# Reading the interface between a minibinder and a DUF4189 protein

The target is a DUF4189 domain-containing protein from Pseudomonadota, and the sequence used here may be just one domain of it.

Target sequence: MKQTMMNTAAGVLAAVLLGSAGLAYANPYPVGSQQWHNYNGAMQSEADRIQRERNATRQQPINRGPTAAEIRAWEQREAKVQAEIAELRRTPFYMAIAYDFDTRQSMWSGGYISEHRAVEETLKQCSSSNCRVIRTFANTCAAVVEPDSRAKSAADIFVALDKDDRQAAAKAMHSCEAQHGAGNCSYWQVRKPLCTGYDYSIYGQH

The site includes a helix bearing hydrophobic V81, I85 and L88 among charged R77, K80 and E84. Nearby lie F93, a strand running from W108 to Y112, the loop residue I113, and a stretch from G197 to S201.

The binder is a helical minibinder of 76 residues.

Starting sequence: MEELFDEMLEKVFQEYKSPEKKRLFFHGLQAAKASEDGAKALREFAEEQIAKGVIVTPEDRARFEELAREYEEAAR

Predicted starting complex, target first:
């Protein structure tokens, strides 16, 4: 038997000696003083508390783990939760992006199960009548790029979709630079692709 | 913490019928589960959604605060 526990007898002895703690320390205060009374009461209260804790622990039912019924209830709850998650993953969550060609500002709103509502909420942010939806999409990322000379029409706005936000960004920039030359294009002010859908909110949309 | 997360998520899924609300609170709870300070993460998530223009009604904001308090109680 090759175990560091060969000193188990010493450990058991130490546990036994520690378990016999109940010896009161000598009271350091003058007999009859208020401090003397307070000390004795505190020591007695502490001893009583320790004994109650030991008794409560000793009398507690043996925890044998969860019952079969408890396991089954947990499994049923887990199955319901996973079914709801699967439904959310299949649900299209729409985003719309728009550009106000008068103010030269972009706007977006997302996370709607209705494409129409995504459009409505996005257009509510517009300041002028020359504000148009550029793209709607669901469960993916969009990157938006424009030439450094500000866009004058929707044809000047380069949008790419990809489930990978870095690929969406690369595609949109490539399309703009293919038409306007390298270094003559910029991402919109957000500087990040805009993503919508179940899988994207897990990573935070910040 | 897995049991707390599933329990709270089941409650939220029963409470809300809208997929938009289910997604909102589910991701808030996931942020809490992934954090060492779930209550703080949940409160920060709610503020981030407001700042991003995601619609978070006063009622939804109050519900996020209730969930955060449940995390604090469970962590004690």
């Amino acid at each position: 038997m090759k175990q560091t526990m060969m000193n188990t007898a010493a450990g058991v002895l130490a546990a036994v000696l520690l378990g016999s703690a109940g010896l009161a320390y000598a009271n350091p205060y003058p007999v009859g003083s208020q401090q003397w009374h307070n000390y004795n009461g505190a020591m007695q209260s502490e001893a009583d508390r320790i004994q109650r804790e030991r008794n409560a622990t000793r009398q507690q039912p043996i925890n044998r783990g969860p019952t079969a019924a408890e396991i089954r209830a947990w499994e049923q709850r887990e199955a319901k939760v996973q079914a709801e998650i699967a439904e959310l993953r299949r649900t299209p969550f729409y985003m719309a992006i728009a550009y106000d060609f008068d103010t030269r500002q972009s706007m977006w709103s997302g996370g709607y199960i209705s494409e129409h509502r995504a459009v409505e909420e996005t257009l509510k942010q517009c300041s002028s009548s020359n504000c148009r939806v550029i793209r709607t999409f669901a469960n993916t990322c969009a990157a938006v790029v424009e030439p450094d000379s500000r866009a004058k029409s929707a044809a000047d706005i380069f949008v790419a979709l990809d489930k990978d936000d870095r690929q969406a960004a690369a595609k949109a920039m490539h399309s703009c630079e293919a038409q306007h030359g390298a270094g003559n294009c910029s991402y919109w002010q957000v500087r990040k692709p805009l993503c919508t859908g179940y899988d994207y909110s897990i990573y935070g949309q910040h | 913490m897995e049991e707390l997360f599933d329990e709270m998520l089941e409650k939220v899924f029963q409470e809300y019928k809208s997929p938009e609300k289910k997604r909102l609170f589910f991701h808030g709870l996931q942020a809490a589960k992934a954090s060492e300070d779930g209550a703080k993460a949940l409160r920060e998530f709610a503020e981030e959604q407001i700042a991003k223009g995601v619609i978070v009604t006063p009622e939804d904001r109050a519900r996020f605060e209730e969930l955060a308090r449940e995390y604090e109680e469970a962590a004690r």

All structures and binding outcomes here are computed estimates, and none has been measured. Each design is made from and compared with the working design, meaning the best so far. Mutations are always in the binder, and target residues are identified as such.

## Helix 2 and its neighbours

The design combining H27→K and K52→G is predicted to lose affinity for the target. H27, on helix 2, hydrogen-bonds to the backbone of target Y198 and rests against target Y198 and S201, while K52, on helix 3, has no consistent partner. The variant cannot be placed reliably on the target. Lysine may fit the histidine's position poorly, or glycine may destabilize helix 3, but the effects cannot be separated. Neither mutation is kept.

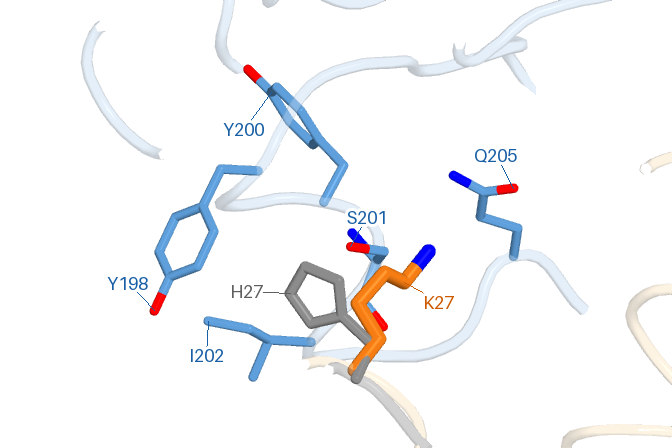
H27→K is overlaid on the earlier pose near target Y198 and S201, with the old side chain gray, the new one orange and target residues blue. The close-ups each come from a single predicted structure, whose polar contacts are dashed; the discussion ignores those that don't recur across predictions.

Computed against the working design, E10→D with R23→W is positive for binding. On helix 1, D10 still touches target R77 and adds a salt bridge to target K80. On helix 2, W23 preserves arginine's packing against target F93 and G197 and its hydrogen bond to that glycine's backbone, and also reaches target I202. The binder shifts, bringing I55 against target E121. Both the new charge pair and the broad indole ring could contribute, and both mutations enter the working design.

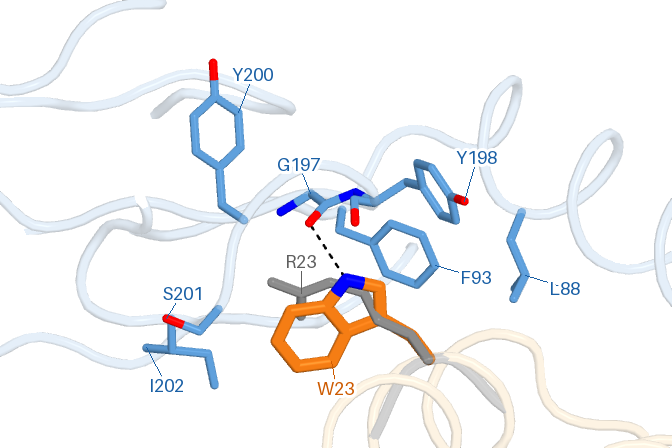
R23→W is shown in the new pose beside target F93, G197 and I202.

## The target's helix and strand

Against the target, the F13→Y form is predicted to perform far worse than the working design. F13, on helix 1, nestles against target E84, I85 and L88, whereas the tyrosine version yields no trustworthy pose. Tyrosine adds only a hydroxyl, which suggests that this largely hydrophobic spot lacks room or a hydrogen-bond partner for it. F13 stays.

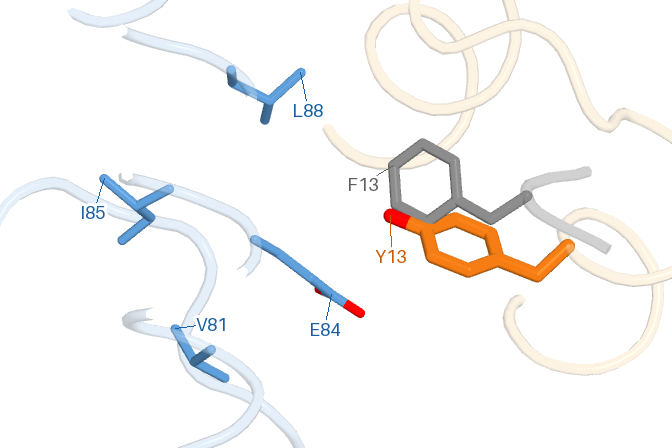
F13→Y is shown against target V81, E84, I85 and L88.

The next mutation is K52→A, and the modelled hold on the target is tighter. In the working design, K52 now makes a backbone hydrogen bond to target W108, and alanine retains it as the pose shifts. The contacts therefore do not explain the gain, although a small, helix-favoring residue may help this segment settle beside the strand. A52 is carried forward.

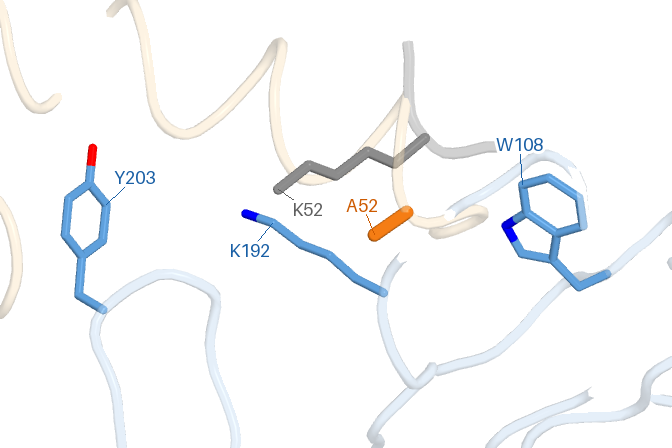
K52→A is shown near target W108, K192 and Y203.

The E20→L variant is expected to lose a great deal of affinity. E20, on helix 2, lies against target Y112 and I113 and hydrogen-bonds to the latter's backbone. With leucine, no convincing complex emerges. Its side chain can pack but cannot accept a hydrogen bond, so the polar interaction probably matters. E20 is retained.

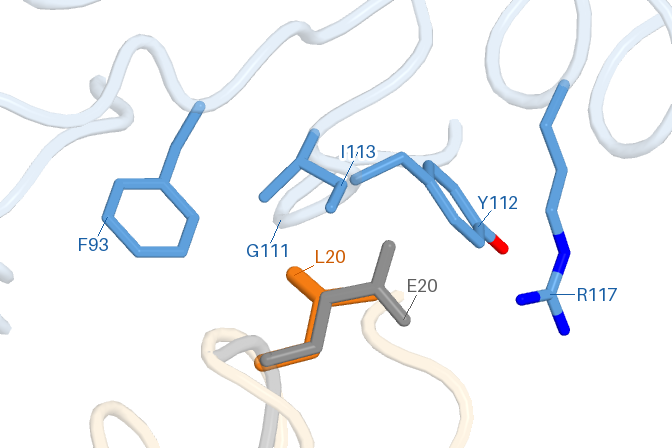
E20→L is overlaid on the earlier pose beside target Y112 and I113.

For F13→V, the computed outcome is strongly negative for binding. Phenylalanine here spans target V81, E84, I85 and L88, while valine reaches only target K80 and E84. The binder shifts, with W23 and H27 picking up target Y198 and F26 meeting target E84. These additions apparently cannot replace the ring's hydrophobic packing, and the mutation is dropped.

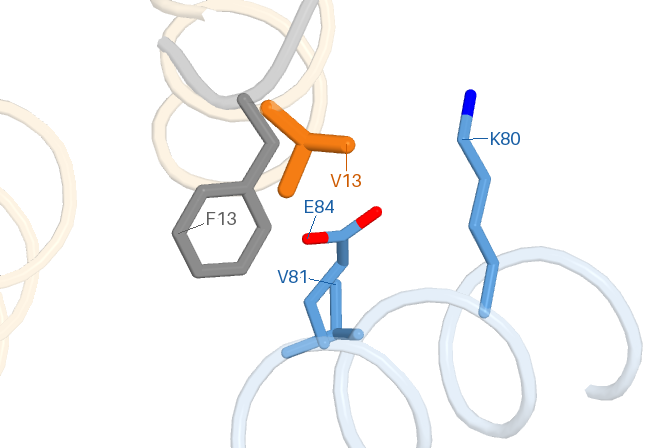
F13→V is shown in the new pose with target K80, V81 and E84.

## Around target F93 and G197

The design with D10→E and W23→Y performs worse than the working design in the prediction. E10 still touches target R77 but gives up the salt bridge to target K80. Y23 keeps the packing on target F93 and G197 and the hydrogen bond, and adds target Y198. The lost charge pair, the smaller ring or both may be responsible, so D10 and W23 remain.

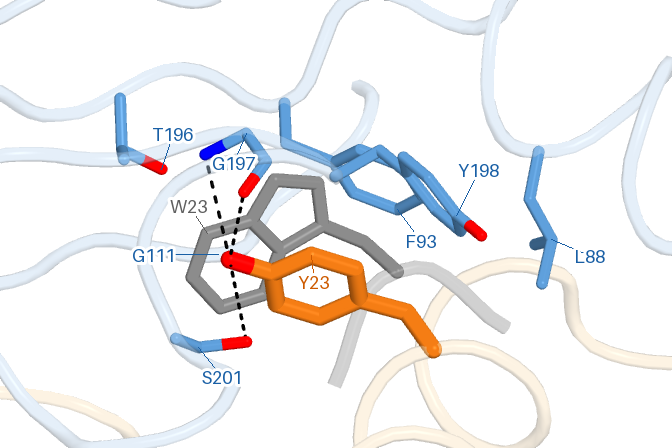
W23→Y is shown among target F93, G197 and Y198.

With P19→W, the predicted hold is much looser. P19 sits early in helix 2 against target I113, and the tryptophan variant has no dependable placement. The bulky ring may crowd this spot, and proline may also help define the start of the helix. P19 stays.

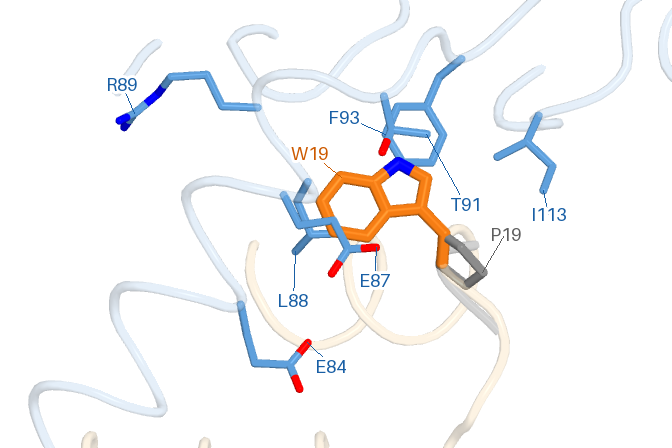
P19→W is overlaid on the earlier pose near target L88, F93 and I113.

The A31→V variant is predicted to suffer a large loss of affinity. Neither residue makes a stable target contact from this helix 2 position, yet the pose shifts. D10 leaves target R77 and W23 loses its hydrogen bond to target G197, although K22 gains packing on target E84 and W23 on target Y198. The effect seems indirect, perhaps because branched valine suits the helix less well. A31 is kept.

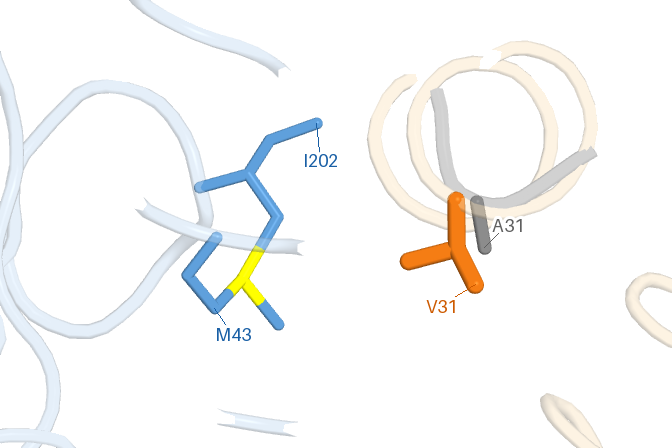
A31→V is shown in the new pose with target M43 and I202.

Computed together, E20→I and A52→P are strongly negative for binding. The original residues hydrogen-bond to target I113 and W108, respectively, and the variant gives no reliable pose. Isoleucine lacks glutamate's carboxylate, while proline removes a backbone NH and can distort a helix. Either could do the damage, and neither is adopted.

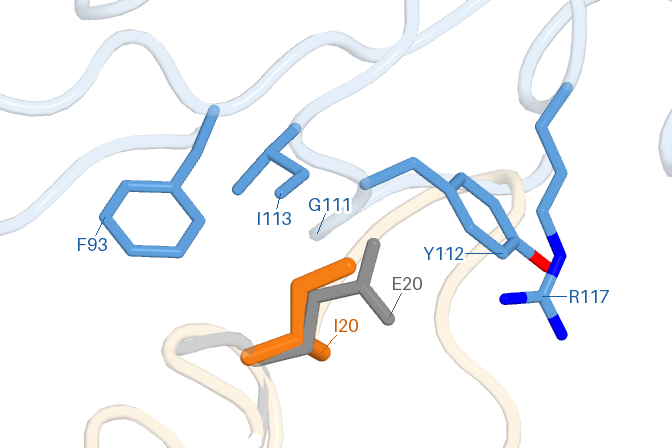
E20→I is overlaid on the earlier pose near target Y112, I113 and R117.

The H27→M form is predicted to perform better than the working design. Histidine's hydrogen bond to target Y198 and contact with target S201 give way to methionine packing against target D199 and Y200. As the binder shifts, W23 gains target L88, R89 and D199 but loses its hydrogen bond to target G197. The D10 salt bridge to target K80 and the F26 contact with target Y198 also go. Flexible, nonpolar methionine seems to allow packing that outweighs these losses, and M27 joins the working design.

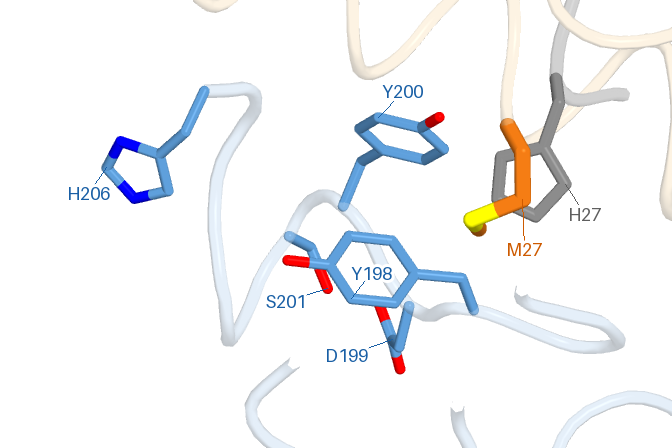
H27→M is shown beside target Y198, D199, Y200 and S201.

When W23→Y is made alone, the modelled hold is looser. Tyrosine keeps target F93 and G197 and restores the hydrogen bond to that glycine, but loses target L88, R89 and D199. The pose shifts and some earlier contacts return, including the D10 salt bridge, while M27 leaves target D199 and Y200 and Q30 leaves target S201. The larger indole appears to support the packing along helix 2, so W23 stays.

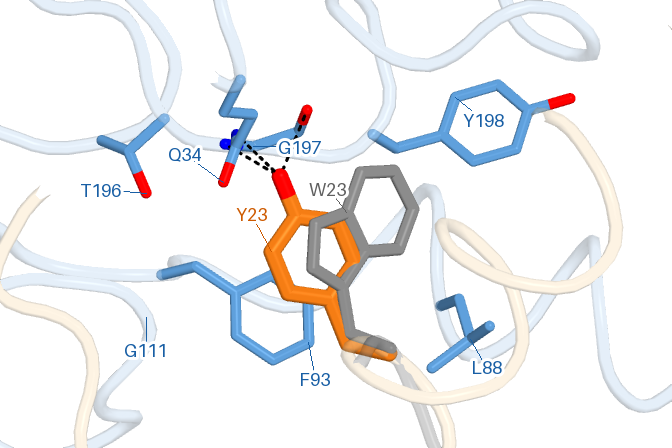
W23→Y is shown in the new pose near target L88, F93 and G197.

## Helices 1 and 2 along the target's helix

In this M27 background, the F13→V variant is expected to lose much of its affinity. F13 covers target E84, I85 and L88, and with valine the binder's position becomes uncertain. As before, valine is probably too short to fill the space, and it is not kept.

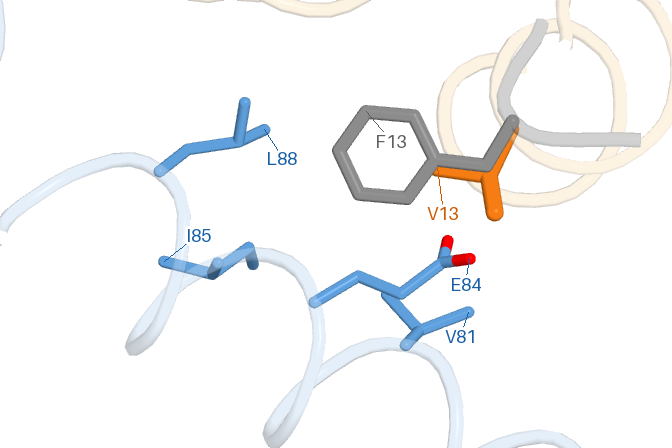
F13→V is overlaid on the earlier pose against target E84, I85 and L88.

The computed outcome of F13→L with W23→Y is strongly negative, and the binder adopts a different pose. L13 touches only target E84. Y23 lies against target F93, G111, G197 and Y198 and hydrogen-bonds to the target G197 backbone, giving up target L88, R89 and D199. Since W23→Y alone costs less, leucine probably adds to the loss despite being hydrophobic. Both mutations are set aside.

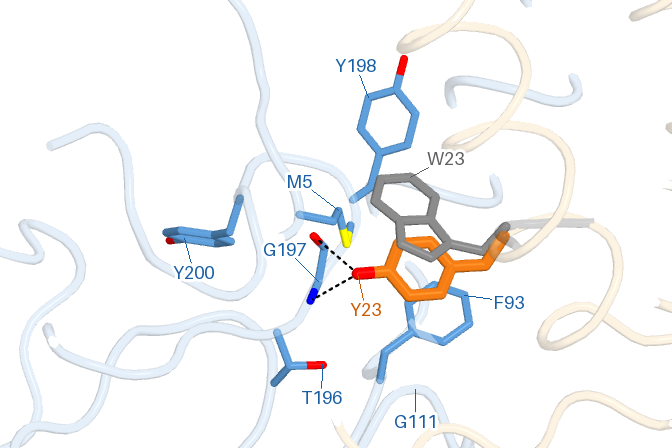
W23→Y is shown in the new pose among target F93, G111, G197 and Y198.

The Q14→L form performs far worse than the working design in the model. Neither side chain has a lasting target contact from this helix 1 position, yet the binder takes up a different pose. The contacts offer no explanation, and Q14 remains.

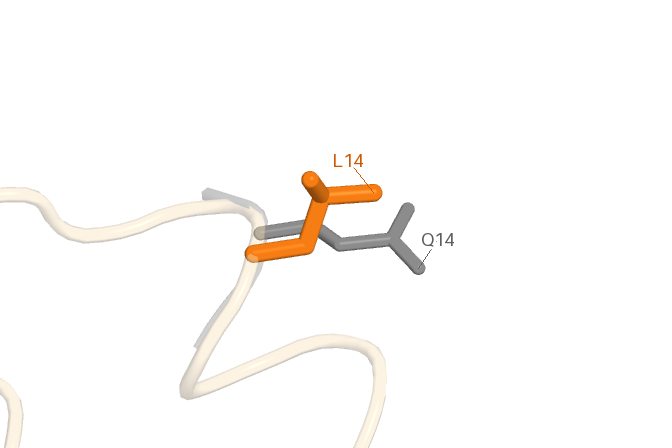
Q14→L is shown in the new pose, with no target residue near enough to draw.

With D6→W and F13→V together, the predicted hold is looser. D6, on helix 1, has no regular partner, whereas W6 lies against target E78, V81 and Q82. V13 retains only target E84, and the shifted binder loses V54's contact with target G110. The penalty is milder than for F13→V alone, suggesting that tryptophan partly compensates, but W6 is untested alongside F13. The working design is unchanged.

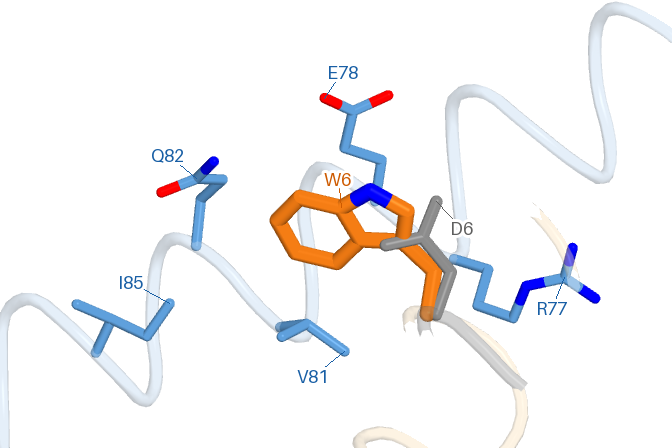
D6→W is shown in the new pose beside target E78, V81 and Q82.

The K22→M variant is predicted to lose affinity sharply. K22, on helix 2, forms a salt bridge with target E84 and leans on target L88, and the methionine version cannot be positioned with confidence. Methionine resembles lysine's hydrocarbon stem but carries no charge, which points to the salt bridge as the important part. K22 stays.

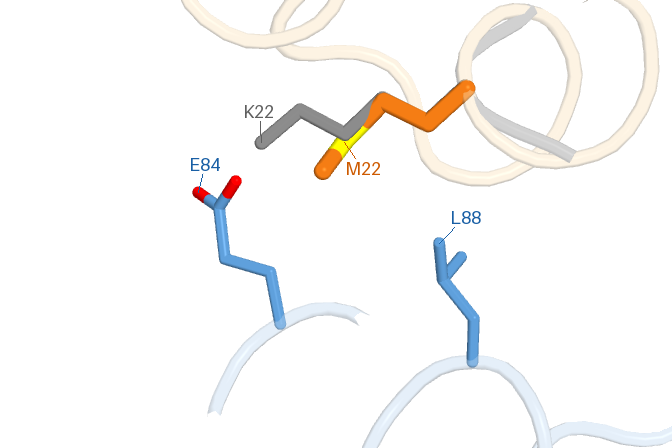
K22→M is overlaid on the earlier pose next to target E84 and L88.

## The interface as a whole

The best design carries E10→D, R23→W, H27→M and K52→A. It is predicted to bind far better than the start, and its interface is modelled with confidence.

Final sequence: MEELFDEMLDKVFQEYKSPEKKWLFFMGLQAAKASEDGAKALREFAEEQIAAGVIVTPEDRARFEELAREYEEAAR

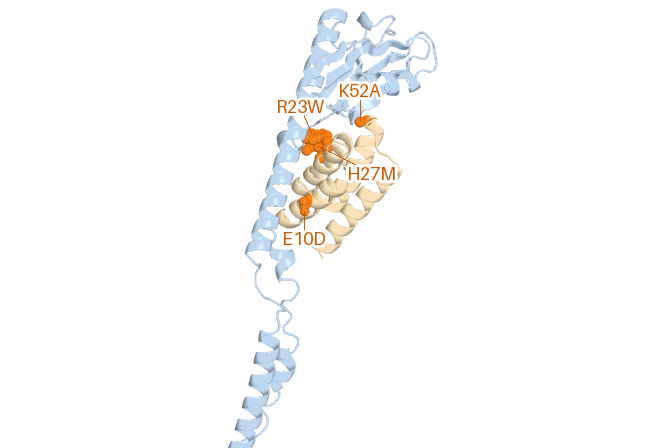
The final complex has the target in pale blue and the binder in pale orange, with side chains that differ from the start as orange spheres.

Along the target's helix, the predictions favor phenylalanine at binder position 13 against target E84, I85 and L88, with L9 on target V81 and F26 on target I85. On helix 2, they favor compact P19, a hydrogen-bond acceptor such as E20 for the target I113 backbone, and positively charged K22 opposite target E84. Farther along, they prefer a large aromatic, W23, by target L88 and F93, and flexible, nonpolar M27 by target D199 and Y200. Q30 and F45 extend this patch to target S201 and Y200, respectively.

At the target's strand, the predictions favor small A52, with its backbone hydrogen bond to target W108. The following loop pairs the backbones of G53 and I55 with target G110, while I55 also rests on target Y112. The case for D10 is less certain, since it is never changed alone and has no contact in the final interface.

The predictions argue against a smaller or hydroxyl-bearing side chain at binder position 13, bulk at 19, nonpolar replacements at 20 and 22, and tyrosine at 23. They also disfavor leucine at 14 and valine at 31, so a position without a steady target contact is not necessarily free to change.